The target was a VRR-NUC domain-containing protein from unclassified Muribaculaceae, and the sequence used may be just one domain of it. The binding site combined helix, strand and loop residues, with hydrophobic side chains among charged ones.

Target sequence: MNLESKIQNKIIKRYKAMGYLVVKISLCNLNGFPDLMLLKDGKASFVEVKRPGQQPRPLQEYRLKELRDAGFDAFVLTE

Starting nanobody: QVQLQESGGGLVQPGGSLRLSCAASGFTFSSYSMRWYRQAPGEEREFVAFITFDGLGTNYADSVKGRFTISRDNGKNTLYLQMNSLKPEDTAVYFCVARLGAEPDSWGQGTQVTVSS

The two are predicted to dock like this:
């Protein structure tokens, strides 16, 4: 299991422990879409998972901005 | 009852710094993401910054990125906004905001920040 997958699994466990339904997005019609969707209390958030020091690629940053413009929390986590 | 009380606003010269605080009570602060919004006279409320419940994720409006830092102290139930390199266009009332489930957002009363020579 590579480092990014280990980080993603830690994030999934942490958010599940806080009562979120965590959805890993394996296939999507939009290139660059975030890796995880977090659902709780009727709201959705979107997470792009990166290794420490790694930035989202331009298309990934564009998708995060689209989601924020649509009213959702969308952000990067490295841990 | 949910209460959000902002403080730390004031008058500051361009290029100066201020640190805003928001004291939270009436809910489990450490379980919820928090936000800062601002509103200039005659303008709509504008998103400023976001922080996840554990402080590990943040997001900023483009206009403040690199100058403002959102943080939280879950032990003190307090949200912070460090504002550096302030500009006249940062003049606004700043609000602490909590989204608590399916209910409408909870807003503080706001604290005035004025950046003027």

Numbering ran sequentially along each chain, without an antibody scheme. On the target, the site included helical Arg14, Tyr15, Met18 and Arg68, strand residues Lys40, Lys43 and Phe75, and loop residues Tyr20, Asp41, Asp73 and Glu79. The nanobody approached with its three binding loops, CDR1 to CDR3.

All structures and effects here were computed, with each predicted complex judged at its interface, and none was measured. Each step edited the baseline, the best design so far. Edited residues always belong to the nanobody, and the partners they touch belong to the target.

## Step 1: Position 53

The first edit put lysine in place of Phe53, a CDR2 residue that lay against the target's Tyr15 and Met18. The predicted effect was negative, and no reliable binding pose emerged. A charged side chain probably suited this hydrophobic patch poorly.

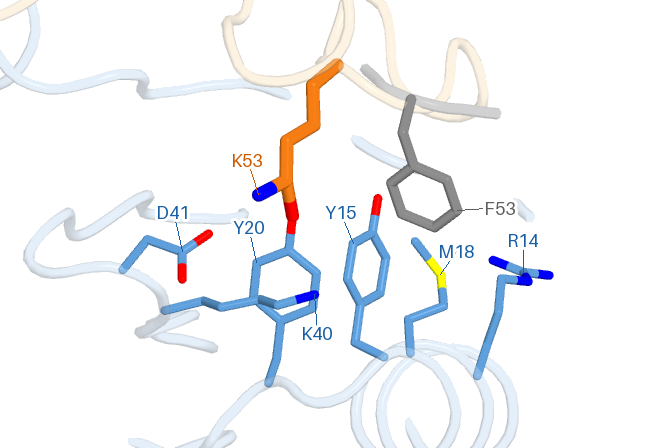
Lysine (orange) in place of Phe53 (gray), with target residues in blue, including Tyr15 and Met18. Dashes in these pictures mark polar contacts in a single prediction; the text counts only contacts that most of the models share.

## Step 2: Edits in all three loops

Glutamate went in place of Tyr32, proline in place of Thr52, glycine in place of Leu56 and arginine in place of Gly101. The old residues had, respectively, grazed Asp41, rested on Phe75, rested on Glu79 and made a backbone hydrogen bond to Lys43. Together the edits had a negative predicted effect, leaving the pose uncertain. Like charges, Glu32 near Asp41 and Arg101 near Lys43, may have contributed.

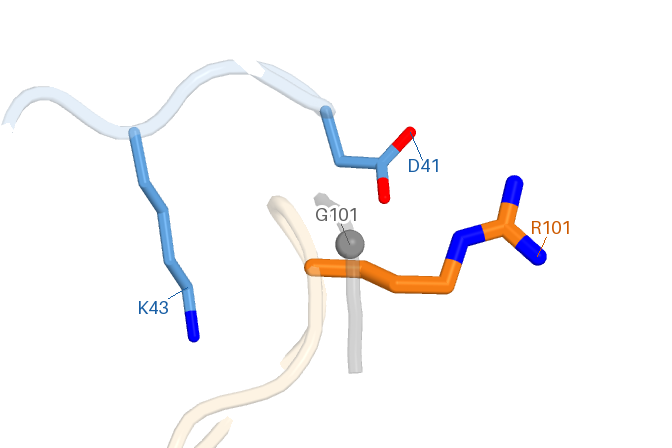
Arginine in place of Gly101, near the target's Asp41 and Lys43.

## Step 3: Positions 52, 54 and 59

This step put phenylalanine in place of Thr52, glutamine in place of Asp54 and glutamate in place of Asn59. Thr52 had contacted Phe75, Asp54 had formed a salt bridge with Arg14, and Asn59 had hydrogen-bonded to Arg68. The predicted effect was negative. Without a dependable pose, the cause remained unclear.

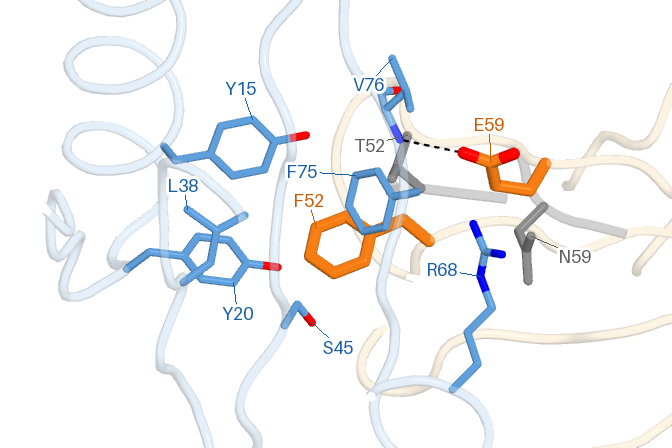
Phenylalanine in place of Thr52 and glutamate in place of Asn59, with the target's Tyr15, Arg68 and Phe75.

## Step 4: Position 54

Glutamate was tried in place of Asp54, the partner of the target's Arg14. The predicted effect was neutral, so the baseline stood. Glu54 kept the salt bridge and also leaned on Arg14, but its extra carbon apparently added little.

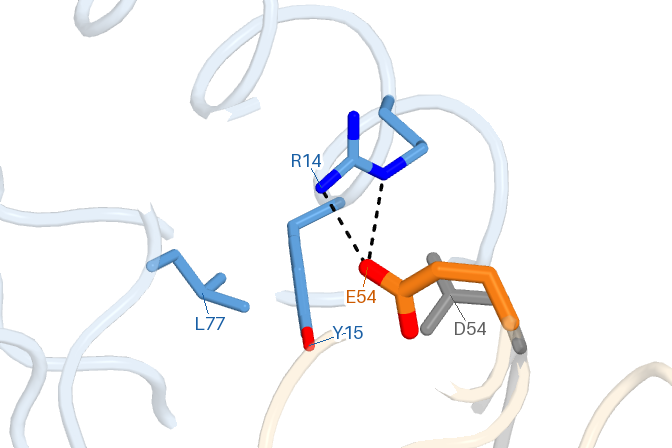
Glutamate in place of Asp54, beside the target's Arg14.

## Step 5: Positions 54, 56 and 99

Histidine went in place of Asp54, and phenylalanine in place of both Leu56 and Arg99. These residues had met Arg14, Glu79 and Lys43, respectively. The prediction showed a negative effect and no trustworthy pose. Two charges had been traded for rings, but no single edit could be blamed.

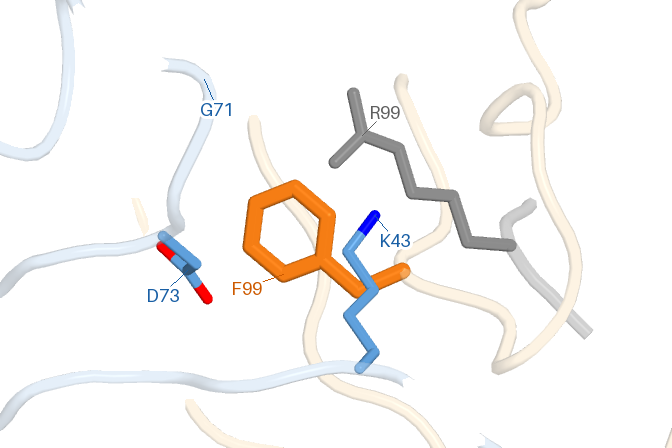
Phenylalanine in place of Arg99, near the target's Lys43, Gly71 and Asp73.

## Step 6: Positions 31, 53 and 59

The edits were glycine in place of Ser31, serine in place of Phe53 and threonine in place of Asn59. Ser31 had brushed Met18 and Lys40, Phe53 had covered Tyr15 and Met18, and Asn59 had bonded to Arg68. Their predicted effect was negative, with no settled pose. As in step 1, losing hydrophobic bulk at position 53 was a plausible cause.

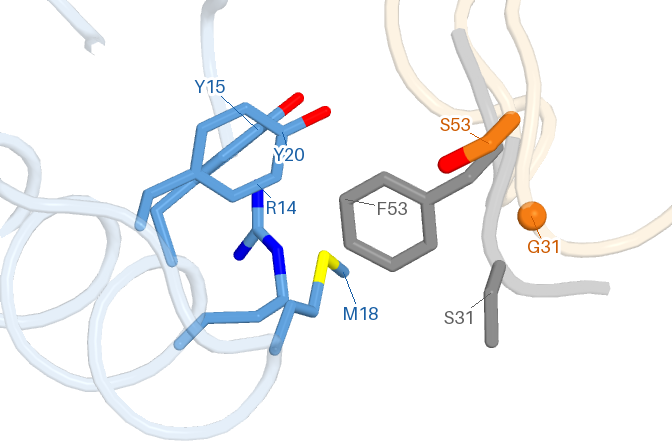
Serine in place of Phe53 and glycine in place of Ser31, by the target's Tyr15, Met18 and Tyr20.

## Step 7: Positions 32, 52, 54 and 59

This step put phenylalanine in place of Tyr32, aspartate in place of Thr52, serine in place of Asp54 and tryptophan in place of Asn59. The old side chains had grazed Asp41, contacted Phe75, paired with Arg14 and hydrogen-bonded to Arg68, respectively. The predicted effect was strongly positive, and all four edits entered the baseline.

Asp52 stayed against Phe75 and gained a hydrogen bond to Tyr15, while Trp59 lay against Arg68. Phe32 only skimmed Asp41, and Ser54 gave up the salt bridge, which was evidently dispensable here. The new hydrogen bond and the broad ring against arginine may both have helped, though neither was tested alone.

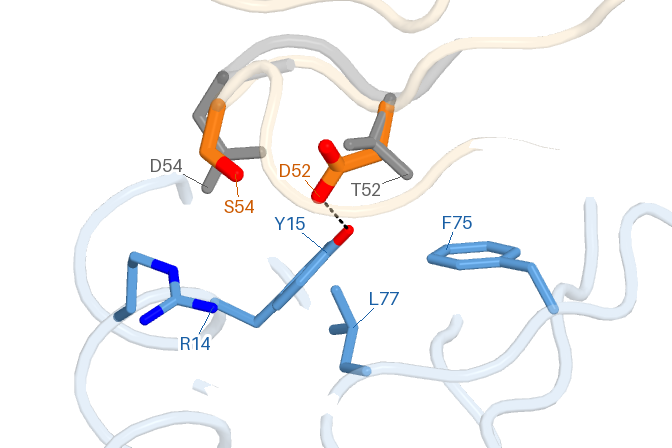
Aspartate in place of Thr52 and serine in place of Asp54, with the target's Arg14, Tyr15 and Phe75.

## Step 8: Positions 57, 99 and 100

Alanine went in place of Gly57, tyrosine in place of Arg99 and phenylalanine in place of Leu100. Gly57 had skimmed the target's strand from Phe75 to Leu77, and Leu100 had skimmed Asp41. Arg99, close to the like-charged Lys43, had a salt bridge with Asp73 in this baseline. A large negative effect was predicted, and the pose became unreliable. The lost salt bridge or crowding at position 57 could have been responsible.

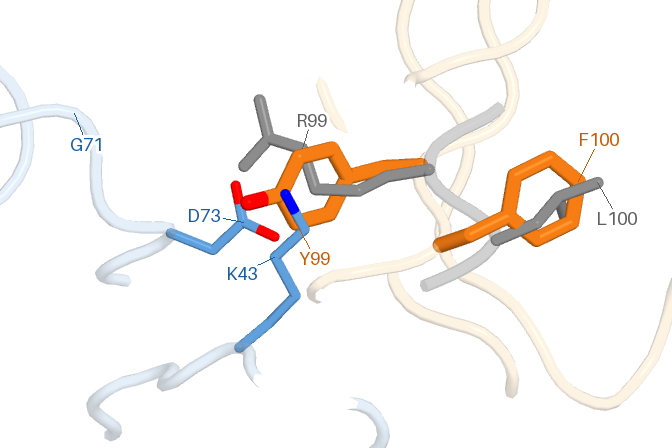
Tyrosine in place of Arg99 and phenylalanine in place of Leu100, overlaid on the earlier pose near the target's Lys43 and Asp73.

## Step 9: Positions 50, 53, 57 and 101

Methionine was put in place of Phe50 and Phe53, and asparagine in place of Gly57 and Gly101. Phe50 had rested on Asp73 and Phe75, and Phe53 on Arg14, Tyr15 and Met18. Gly57 had bordered the Phe75 strand, and Gly101 had bonded to Lys43. The predicted effect was sharply negative, with no credible pose. Flexible methionines may have filled the space less well than rings, though the glycine edits confounded this reading.

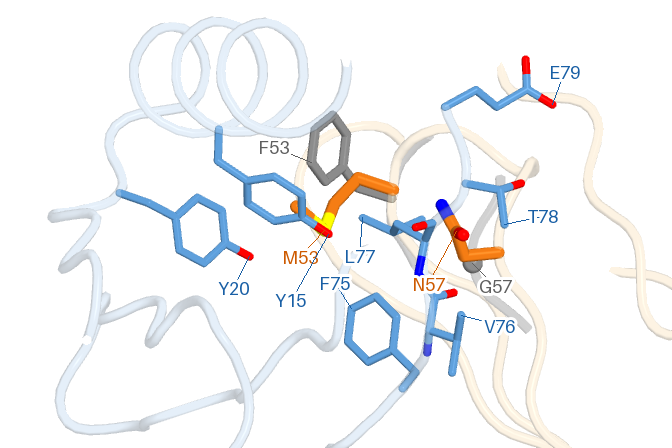
Methionine in place of Phe53 and asparagine in place of Gly57, overlaid on the earlier pose by the target's Tyr15 and Phe75.

## Step 10: Position 50

Valine went in place of Phe50, whose ring lay on the target's Asp73 and Phe75. This single edit had a strongly negative predicted effect and left no well-defined pose. Valine is hydrophobic too, so the ring's reach and flat face probably mattered.

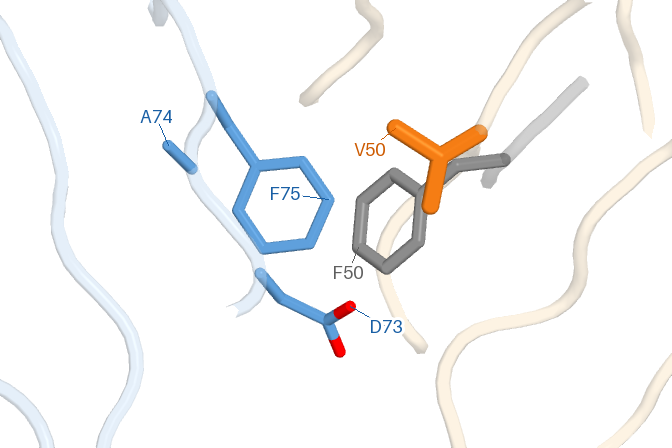
Valine in place of Phe50, opposite the target's Asp73 and Phe75.

## Step 11: Position 56

Tyrosine was tried in place of Leu56, which leaned on Glu79. The predicted effect was large and negative. Tyr56 still touched Glu79, and the nanobody's Asp105 even gained a salt bridge with Lys43, so the contacts did not explain the loss.

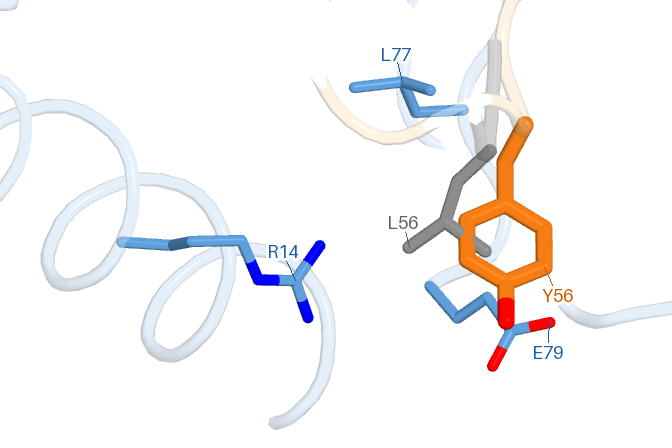
Tyrosine in place of Leu56, with the target's Arg14, Leu77 and Glu79.

## Step 12: Positions 32, 56, 100 and 102

This step put tryptophan in place of Phe32, threonine in place of Leu56, phenylalanine in place of Leu100 and proline in place of Ala102. Leu56 had contacted Glu79, and the other three had lightly touched Asp41. The combination was strongly negative in its predicted effect.

The nanobody shifted, bringing Trp32 onto Gly71, Phe72 and Asp73, and Thr56 onto Met18. Its Ser33 gained a hydrogen bond to Asp73, but the displaced arrangement apparently fitted less well overall.

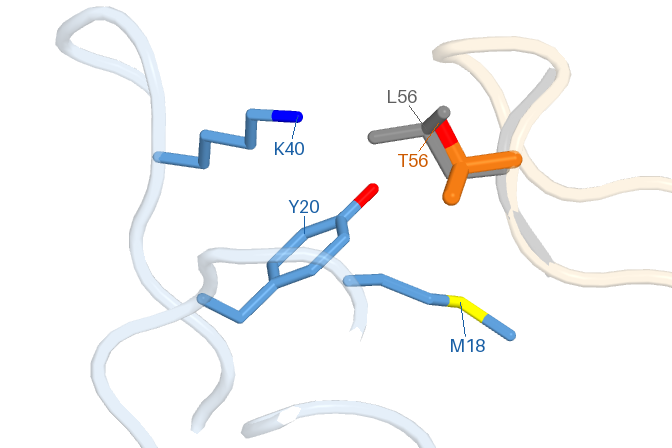
Threonine in place of Leu56, with the old binder overlaid on the new pose near the target's Met18, Tyr20 and Lys40.

## Step 13: Positions 52, 56 and 59

Proline went in place of Asp52, glycine in place of Leu56 and asparagine in place of Trp59. Asp52 had engaged Tyr15 and Phe75, Leu56 had met Glu79, and Trp59 had covered Arg68. The predicted effect was heavily negative, and no convincing pose remained. CDR2 had probably lost too much hydrogen bonding and packing at once.

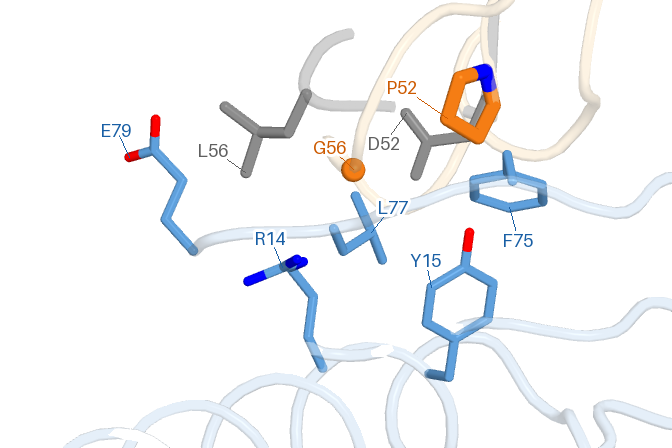
Proline in place of Asp52 and glycine in place of Leu56, overlaid on the earlier pose by the target's Tyr15, Phe75 and Glu79.

## Step 14: Positions 31, 56 and 59

The edits were isoleucine in place of Ser31, serine in place of Leu56 and asparagine in place of Trp59. Ser31 had grazed Met18, Tyr20 and Lys40, while the other two had rested on Glu79 and Arg68. The predicted effect was roughly neutral, and the edits were not kept.

The nanobody docked differently, with Ser56 on Met18 and Asn59 hydrogen-bonded to the Glu79 backbone. The tie therefore said little about these side chains in the baseline pose.

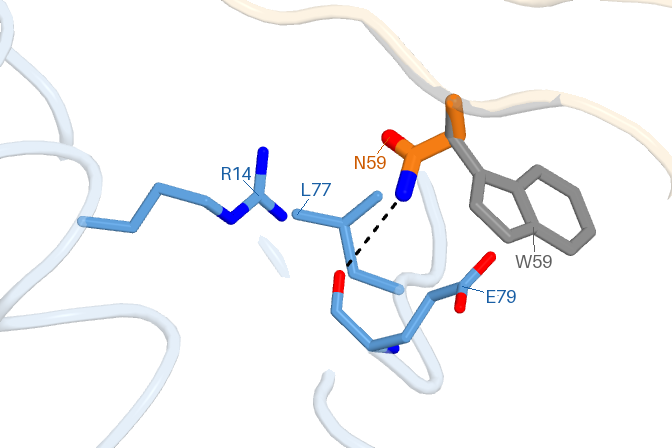
Asparagine in place of Trp59, with the old binder overlaid on the new pose near the target's Arg14, Leu77 and Glu79.

## Step 15: Position 52

Phenylalanine went in place of Asp52, which hydrogen-bonded to Tyr15 and contacted Phe75. The prediction gave a strongly negative effect and no dependable pose. The ring could not make that hydrogen bond and was probably too bulky for the space.

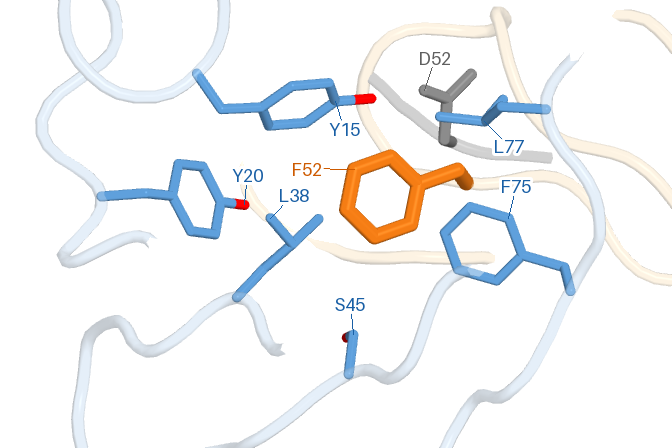
Phenylalanine in place of Asp52, near the target's Tyr15 and Phe75.

## Step 16: Position 32

Arginine was tried in place of Phe32, a CDR1 residue that only just reached Asp41. The predicted effect was positive, and the edit joined the baseline. Arg32 formed a salt bridge with Asp41, so a long, positively charged side chain seemed to turn a marginal contact into a useful one.

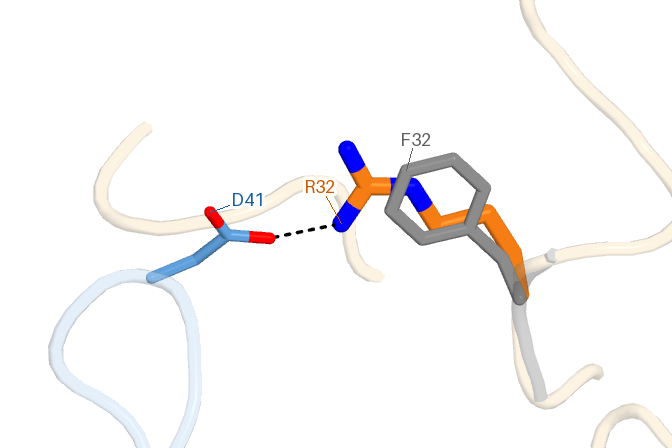
Arginine in place of Phe32, beside the target's Asp41.

## Step 17: Positions 56, 59 and 99

This step put tryptophan in place of Leu56, valine in place of Trp59 and leucine in place of Arg99. The old residues had lain against Glu79, Arg68 and Lys43, respectively. The predicted effect was markedly negative, with the pose left uncertain. Relieving the like-charge contact with Lys43 apparently did not offset whatever was lost.

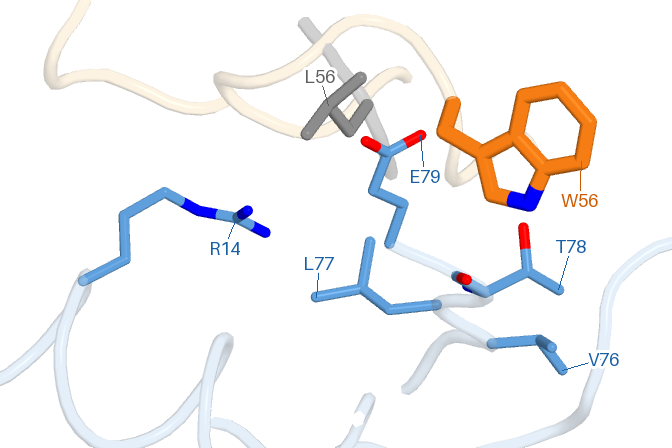
Tryptophan in place of Leu56, near the target's Arg14, Leu77 and Glu79.

## Step 18: Positions 53, 56 and 59

Leucine went in place of Phe53, phenylalanine in place of Leu56 and tyrosine in place of Trp59. Phe53 had covered Arg14, Tyr15 and Met18, Leu56 had touched Glu79, and Trp59 had touched Arg68. A positive effect was predicted, and all three edits were carried forward.

Each position kept its partners and added to them: Leu53 reached Tyr20, Phe56 reached Arg14, and Tyr59 reached Phe75. In CDR1, Ser31 settled on Met18 and made a backbone hydrogen bond to Tyr20, while Arg32 leaned on Lys40. The set probably seated the nanobody more snugly, though no edit could be credited alone.

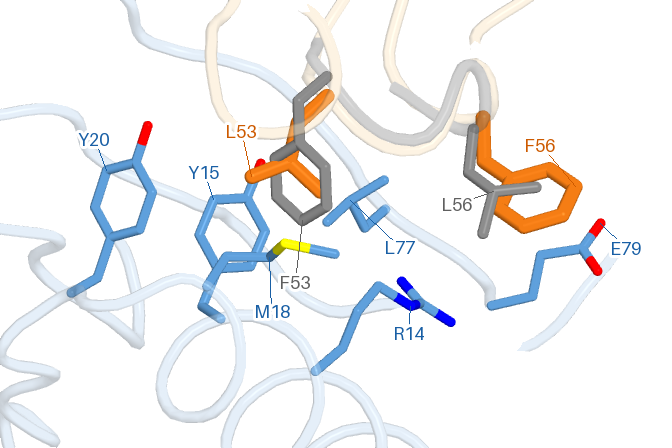
Leucine in place of Phe53 and phenylalanine in place of Leu56, with the target's Arg14, Tyr15, Met18, Tyr20 and Glu79.

## Step 19: Positions 30, 31, 53 and 56

Glutamate went in place of Ser30, asparagine in place of Ser31, phenylalanine in place of Leu53 and serine in place of Phe56. Ser30 had brushed Met18, Ser31 had engaged Met18 and Tyr20, Leu53 had covered the patch around Tyr15, and Phe56 had touched Arg14 and Glu79. The predicted effect was strongly negative.

The nanobody took another pose, with Phe53 on Lys43 and Ser56 hydrogen-bonded to Lys40. These contacts were probably poor substitutes for the earlier hydrophobic packing.

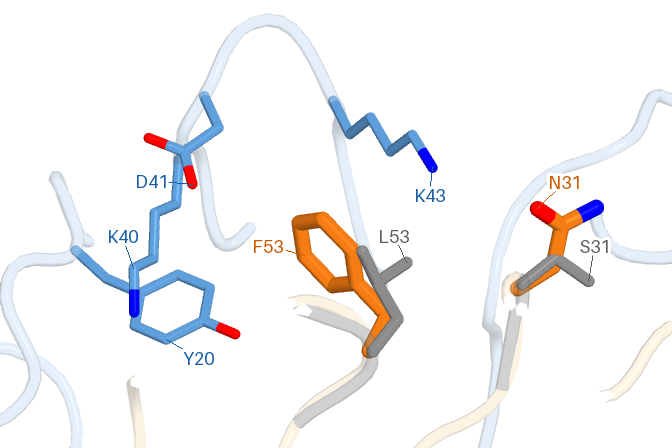
Phenylalanine in place of Leu53 and asparagine in place of Ser31, with the old binder overlaid on the new pose near the target's Lys40 and Lys43.

## What the predictions favored

The best design came from step 18 and carried Arg32, Asp52, Leu53, Ser54, Phe56 and Tyr59. Its interface was confidently modelled, and its predicted gain over the start was large.

Final sequence: QVQLQESGGGLVQPGGSLRLSCAASGFTFSSRSMRWYRQAPGEEREFVAFIDLSGFGTYYADSVKGRFTISRDNGKNTLYLQMNSLKPEDTAVYFCVARLGAEPDSWGQGTQVTVSS

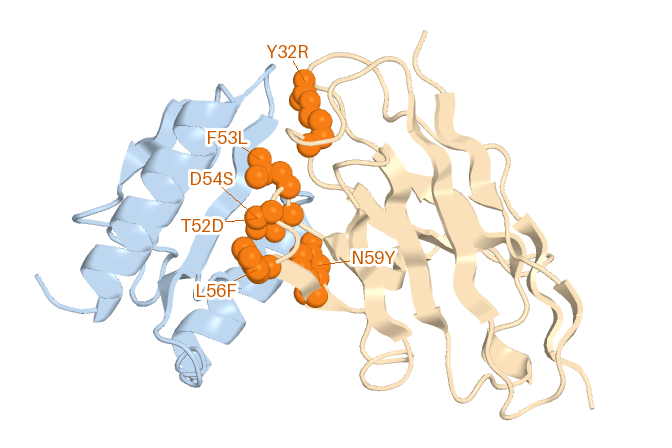
The final complex, with the target pale blue, the binder pale orange and the side chains that differ from the start as orange spheres.

CDR2 carried much of the interface. The predictions favored phenylalanine at nanobody position 50 against the target's Phe75, a small hydrogen-bond acceptor at 52 for Tyr15, and leucine or phenylalanine at 53 over Tyr15 and Met18. Phe56 and Tyr59 were favored as a set with Leu53, while position 54 did not need a charge.

Around this core, the favored design paired Arg32 with the target's Asp41 and kept Arg35 paired with Asp73. Its Ser33 hydrogen-bonded to Asp73, Ser31 to Tyr20, Arg99 to the Gly71 backbone and Ala102 to the Asp41 backbone. Every variant that replaced Arg99 fared worse, though always alongside other edits.

The clearest things to avoid were valine at 50, phenylalanine at 52, lysine at 53 and, at least in the baseline tested, tyrosine at 56. Overall, the predictions favored close hydrophobic packing from CDR2, flanked by arginines facing the target's aspartates.